# A helical minibinder against a DUF6884 domain

The binder covered a largely helical surface of a DUF6884 domain-containing protein from Bacillales, where nonpolar side chains lay among charged and polar ones. Two helices of the 74-residue binder ran across this patch. All structures and binding effects described here were inferred by computation, not observed in experiments.

Target sequence: MKIALISCTKKKRSYPCAAKEMYESSSLFTKAVAFVEKKGYDDWFILSAKYGLLPKDMVIDPYDVTLNQMKAPEIIAWSEKVFQQLKAIHPTEVDFFAGKKYRHYLIPMLESQGIRCRVPLQGMKIGEQLEFYNKALNEIHS

Starting binder: NRRAEKIYSAAKDMMKLLEEEGKKFTPKELRIIIRVLEYFAESVRDNPRIYRFAMKILEKARRQLRELERRQRQ

Predicted structure:
Amino acid sequence: MKIALISCTKKKRSYPCAAKEMYESSSLFTKAVAFVEKKGYDDWFILSAKYGLLPKDMVIDPYDVTLNQMKAPEIIAWSEKVFQQLKAIHPTEVDFFAGKKYRHYLIPMLESQGIRCRVPLQGMKIGEQLEFYNKALNEIHS
Amino acid sequence: NRRAEKIYSAAKDMMKLLEEEGKKFTPKELRIIIRVLEYFAESVRDNPRIYRFAMKILEKARRQLRELERRQRQ
Repeated sequence: MKIALISCTKKKRSYPCAAKEMYESSSLFTKAVAFVEKKGYDDWFILSAKYGLLPKDMVIDPYDVTLNQMKAPEIIAWSEKVFQQLKAIHPTEVDFFAGKKYRHYLIPMLESQGIRCRVPLQGMKIGEQLEFYNKALNEIHS
Repeated sequence: NRRAEKIYSAAKDMMKLLEEEGKKFTPKELRIIIRVLEYFAESVRDNPRIYRFAMKILEKARRQLRELERRQRQ
């Protein structure tokens, strides 16, 4: 089973909704979702600072917690929580569409269990990521 | 080897955290760090250098946890 993980964003709707809808005001999030849904992953999930591994259709309340507010031990604890949540769904391959704080400790934990991890847009700034998604989505539609 | 080197890199970062800020960690935080180091050590048992390094960090974290728990009973 090959899955994609997309990080949440600071901008959120002001009312309860499905997780995939909570972050729709972010261009980066919506383009990542569109790309992931066209690439043939078996499933995709949101990396949420509050909920950990978040199913895309789960109804949630808006929240204010971010990894940027966390110290290293808190990020390690968050990463271990997500690691346990991921083990329960038994992925073999995981692609990350998420910043370094979301993946720095999580990737070694997953790889310690034989799960292959990739970061397709590693090293790209936000503008470069948007360009990548725009080109990839245009090629798919053209 | 690439997997083992990624695990080694994460273990080095955790060692620096323990050396620089370890006495500020709560027992709950230390228990999580210990669990993660146990995952790392078991996964690299066939690499003696990396395994020995992971076990050194693990023993350091375990000692700090024992000391904190002893203090909290008083």

Each trial made one change to the current lead, initially the starting binder, and was judged against it.

## Ile7Arg

Ile7, in the binder's first helix, rested against the target's Ser112. The predicted verdict on Ile7Arg was far worse. Arginine reached the target's Pro108 and formed a salt bridge with Glu111, but binder Arg3 lost its contact with that glutamate and Lys6 its salt bridge. The new charge may merely have displaced its neighbours.

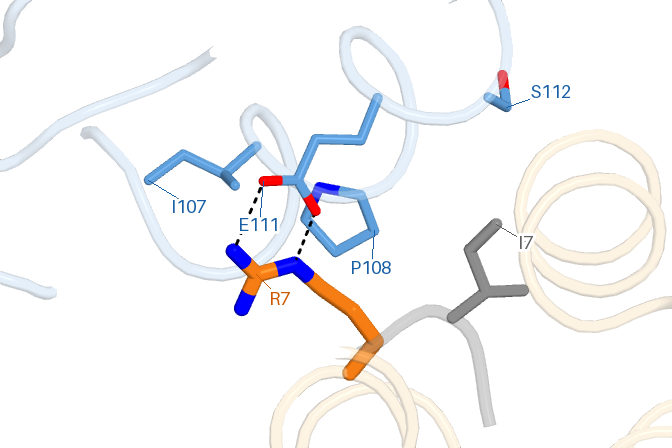
Ile7Arg beside target Ile107, Pro108, Glu111 and Ser112, with the old side chain gray, the new one orange and target residues blue. Throughout, dashed lines are the polar contacts of just the one model drawn; the discussion ignores those that don't recur across predictions.

## Arg3Pro

Arg3, near the start of the first helix, touched the target's Glu111. With Arg3Pro, the binder was expected to bind about as tightly. Proline kept the contact, suggesting that the charge mattered little. Arginine was retained.

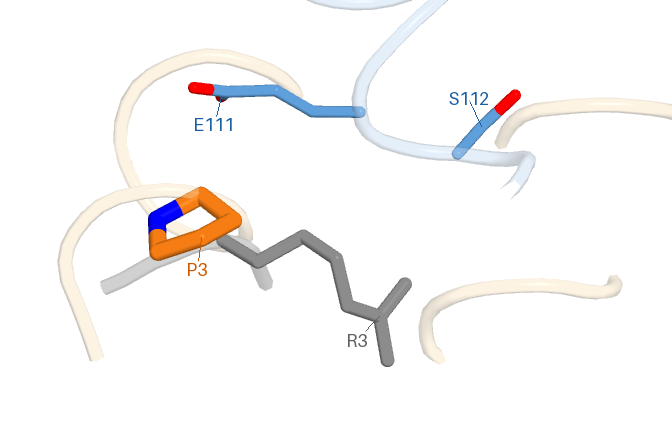
Arg3Pro with target Glu111 and Ser112.

## Tyr39Leu

Tyr39, in the second helix, lay against the target's Phe83 and hydrogen-bonded to Glu80 and Gln84. Under Tyr39Leu, predicted affinity rose. Leucine gave up those bonds but touched both Phe83 and Met109, and this nonpolar fit probably outweighed the loss. Binder Lys6 and Ala10 also gained contacts with target Ile107 and Tyr105, respectively, while Ile7 left Ser112. This design became the current lead.

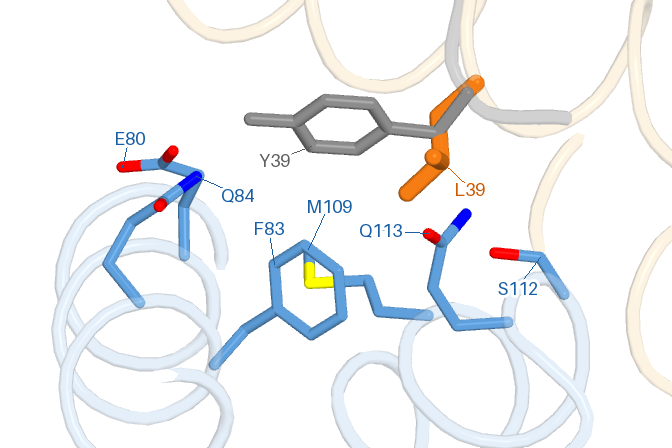
Tyr39Leu among target Glu80, Phe83, Gln84 and Met109.

## Asp13Gly

Asp13, in the first helix, hydrogen-bonded to the target's His104. Asp13Gly tended to worsen modelled binding. Glycine made no lasting contact, and its flexibility may also have weakened the helix.

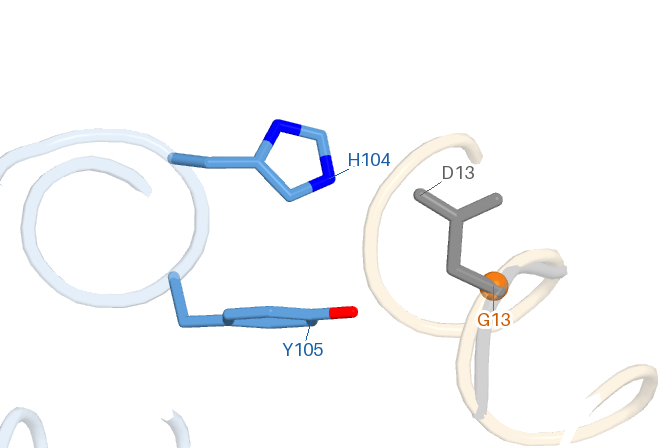
Asp13Gly near target His104 and Tyr105.

## Phe40Leu

Phe40, in the second helix, lay across the target's Pro108 and Met109. Phe40Leu presumably made the binder inferior to the current lead. Leucine reached only Pro108, apparently being too small to span both residues.

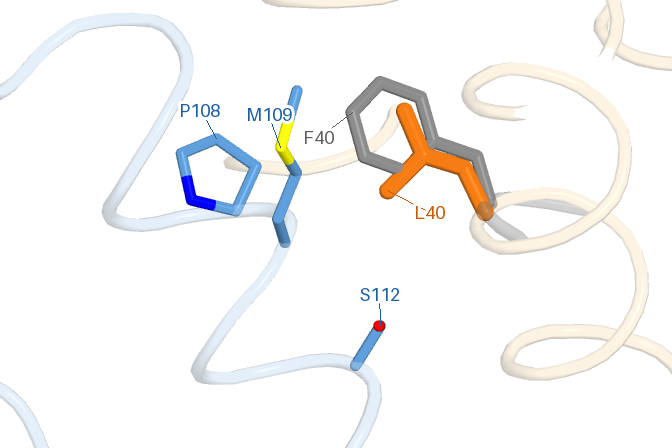
Phe40Leu with target Pro108 and Met109.

## Arg3Asn

Arg3Asn again replaced the arginine that touched the target's Glu111. Relative to the current lead, it gave a roughly equivalent predicted binder. Asparagine preserved the contact, and binder Lys6 gained one with target Pro108. The position seemed tolerant, and arginine stayed.

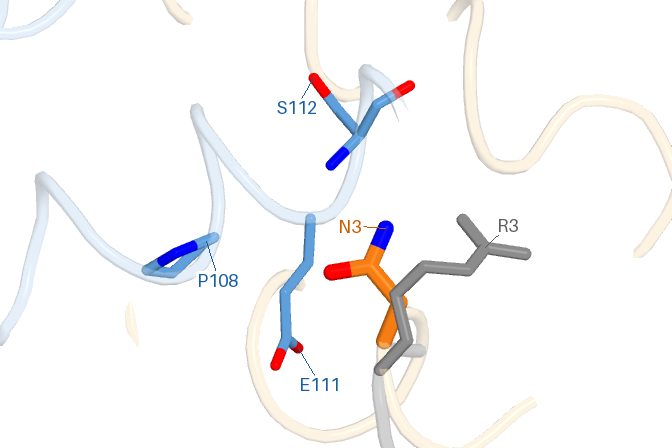
Arg3Asn near target Pro108, Glu111 and Ser112.

## Val36Tyr

Val36, in the second helix, contacted the target's Glu80 and Met109. The computed call on Val36Tyr was much worse. Tyrosine touched target Ile76, Tyr105, Pro108 and Met109, but the binder shifted, and its Arg3, Lys6 and Ile7 each lost a contact. The ring was probably too bulky, and contacts gained along the second helix evidently did not compensate.

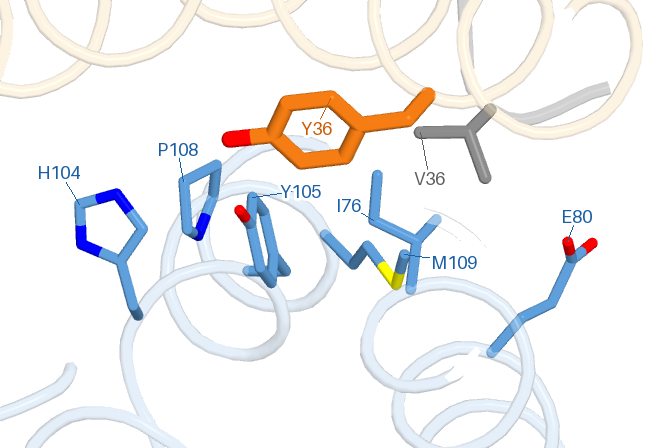
Val36Tyr among target Ile76, Glu80, Tyr105, Pro108 and Met109.

## Ile32Val

Ile32, in the second helix, met the target's Ala77 and Glu80. With Ile32Val, binding was expected to be about as tight. Valine touched Ile76 and Ala77, so the shorter side chain seemed to trade one contact for a comparable one. The current lead kept isoleucine.

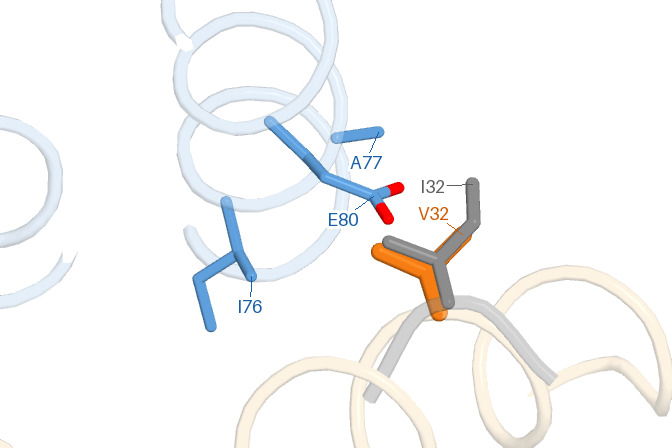
Ile32Val with target Ile76, Ala77 and Glu80.

## Phe40Ile

Phe40Ile replaced the ring that spanned the target's Pro108 and Met109. Predicted affinity fell sharply. Isoleucine only grazed Pro108, and binder Ala10 lost target Tyr105. Branching close to the backbone, it probably filled the ring's space even less well than leucine had.

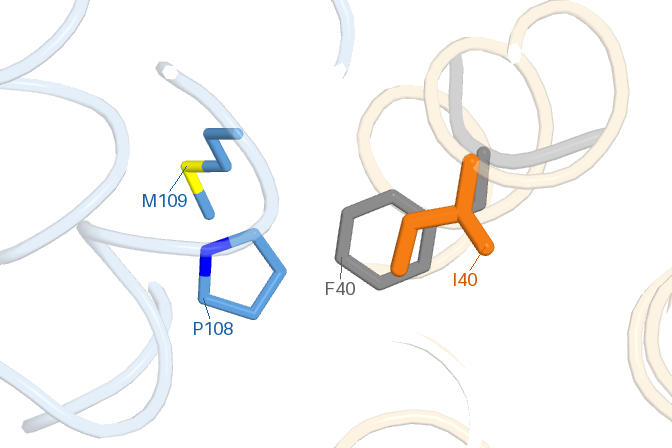
Phe40Ile beside target Pro108 and Met109.

## Leu17Arg

Leu17, in the first helix, rested on the target's Ala72. Leu17Arg greatly weakened modelled binding. Arginine still touched Ala72, but binder Asp13 switched its hydrogen bond from target His104 to Tyr105, and binder Lys6 and Ala10 lost contacts. A long, charged side chain may have unsettled the helix against this nonpolar spot.

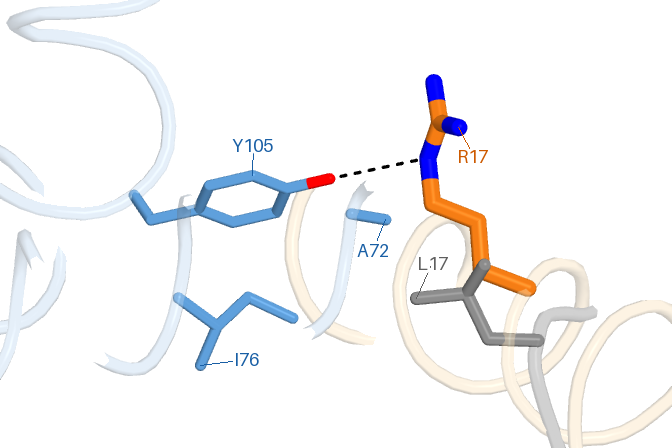
Leu17Arg near target Ala72, Ile76 and Tyr105.

## Ile7Glu

In the current lead, Ile7 lay against the target's Pro108. Ile7Glu presumably left the binder far inferior. No reliable bound arrangement emerged, so its contacts could not be read. Since arginine had also fared badly, the position probably needed a nonpolar side chain.

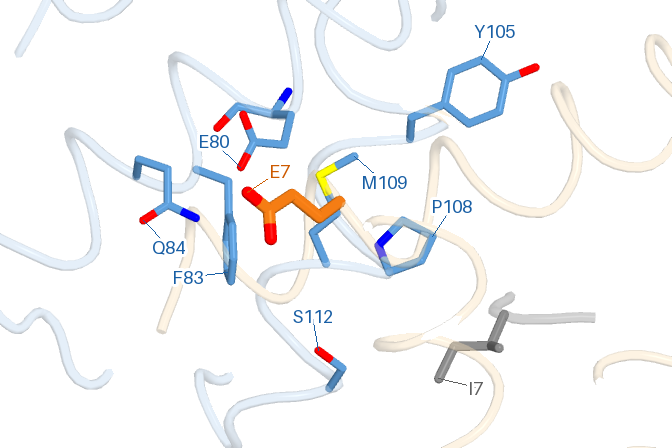
Ile7Glu, laid onto the earlier design's pose, with target Tyr105, Pro108, Met109 and Ser112.

## Leu39Gln

Leu39 sat against the target's Phe83 and Met109. Relative to the current lead, Leu39Gln made a much poorer predicted binder. Glutamine touched Phe83 and Gln113 and hydrogen-bonded to Ser112 and the Met109 backbone, while binder Lys6 and Ala10 lost the contacts gained with leucine. The new bonds probably did not repay the cost of stripping water from an amide.

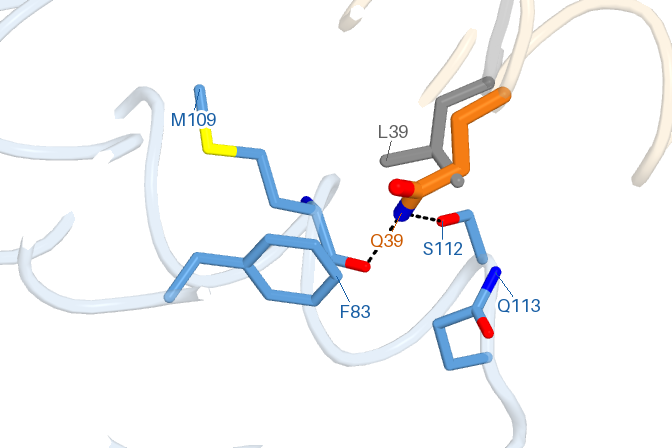
Leu39Gln among target Phe83, Met109, Ser112 and Gln113.

## Leu39Ile

Leu39Ile exchanged the leucine on the target's Phe83 and Met109 for its isomer. The predicted verdict was worse. Isoleucine kept Phe83 but missed Met109, suggesting that shape mattered as well as nonpolar character.

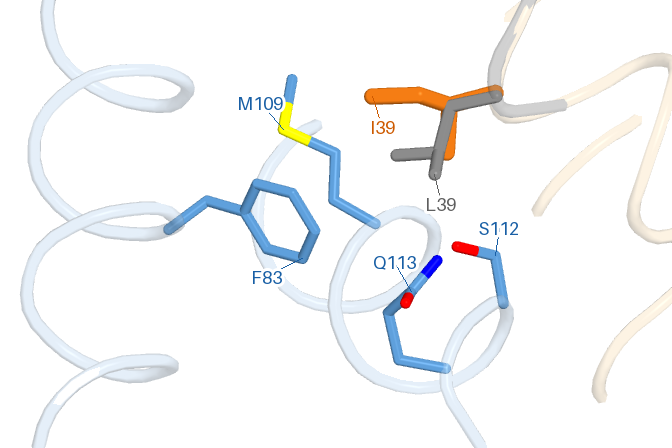
Leu39Ile with target Phe83 and Met109.

## Lys6His

Lys6, in the first helix, touched the target's Ile107 and Glu111 and formed a salt bridge with the latter. With Lys6His, the binder was expected to bind more tightly. Histidine lay against Ile107 and Pro108 and hydrogen-bonded to Glu111. Its ring probably covered the nonpolar surface better while still offering the glutamate a partner. This design became the current lead.

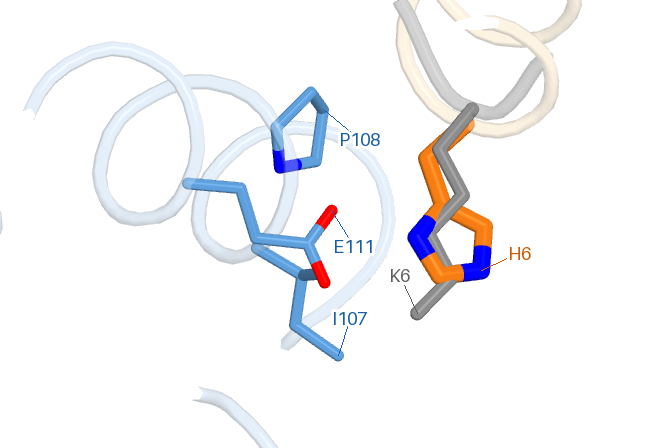
Lys6His beside target Ile107, Pro108 and Glu111.

## Ile7Arg alongside His6

Ile7, still on the target's Pro108, was again changed to arginine, now next to the binder's His6. Predicted affinity dropped steeply, and the complex could not be modelled with confidence. With Lys6 gone, competition for the target's Glu111 seemed a less likely explanation than a poor tolerance of charge at this position.

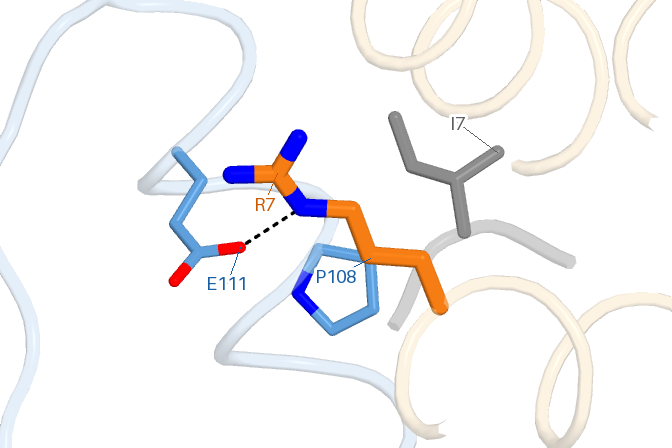
Ile7Arg with target Pro108 and Glu111.

## Val36Ile

Val36 still contacted the target's Glu80 and Met109. Val36Ile left modelled binding essentially unchanged. Isoleucine touched the same residues, so the site apparently had room for one more carbon, though not for tyrosine's ring. Valine was kept.

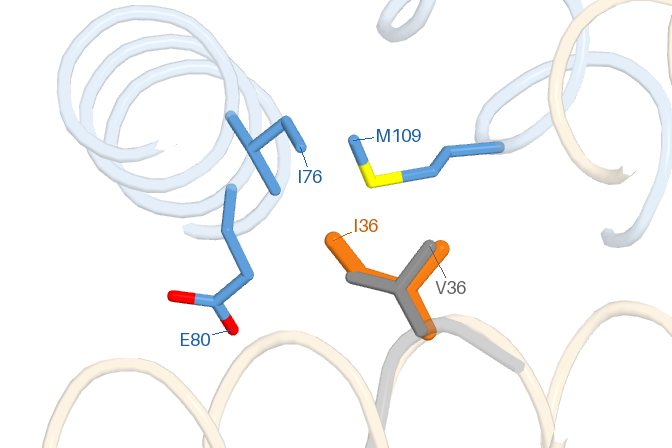
Val36Ile near target Ile76, Glu80 and Met109.

## His6Ser

His6 covered the target's Ile107 and Pro108 and hydrogen-bonded to Glu111. His6Ser presumably made the binder inferior to the current lead. Serine kept the hydrogen bond but lost both nonpolar contacts, although binder Ala10 gained one with Pro108. This supported the inference that the ring's packing mattered.

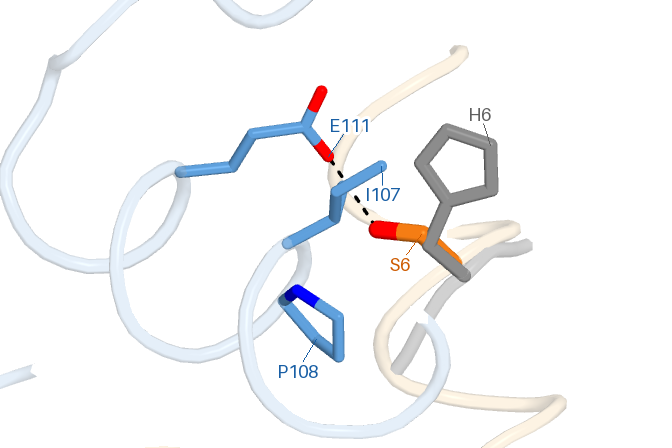
His6Ser with target Ile107, Pro108 and Glu111.

## The resulting design

The best design carried Tyr39Leu and Lys6His. It was predicted to bind far better than the starting binder, and its interface was modelled with confidence.

Final binder: NRRAEHIYSAAKDMMKLLEEEGKKFTPKELRIIIRVLELFAESVRDNPRIYRFAMKILEKARRQLRELERRQRQ

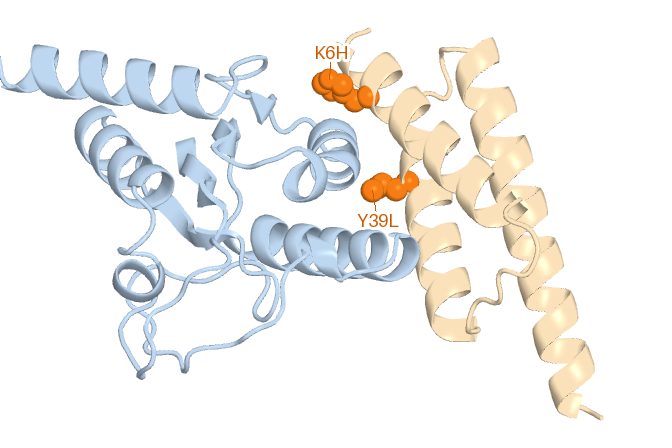
The final complex, with the target pale blue, the binder pale orange and the side chains that differ from the start as orange spheres.

## What the target wanted from a binder

The predictions favored well-fitted nonpolar side chains around the target's Phe83, Pro108 and Met109. On the binder's second helix, that meant leucine at 39, phenylalanine at 40, and valine or isoleucine at 32 and 36. On the first, they favored isoleucine at 7 and leucine at 17, with aspartate at 13 bonding to target His104 and histidine at 6 combining packing with a hydrogen bond to target Glu111. Position 3 accepted both replacements tried. The salt bridge from binder Arg35 to target Glu80 was present in the starting and final designs but was never tested.

The predictions argued against charge at binder positions 7 and 17, a bulky ring at 36, polar or differently branched side chains at 39, and smaller residues at 6, 13 and 40. New hydrogen bonds or salt bridges brought no predicted benefit where they came at the cost of nonpolar fit.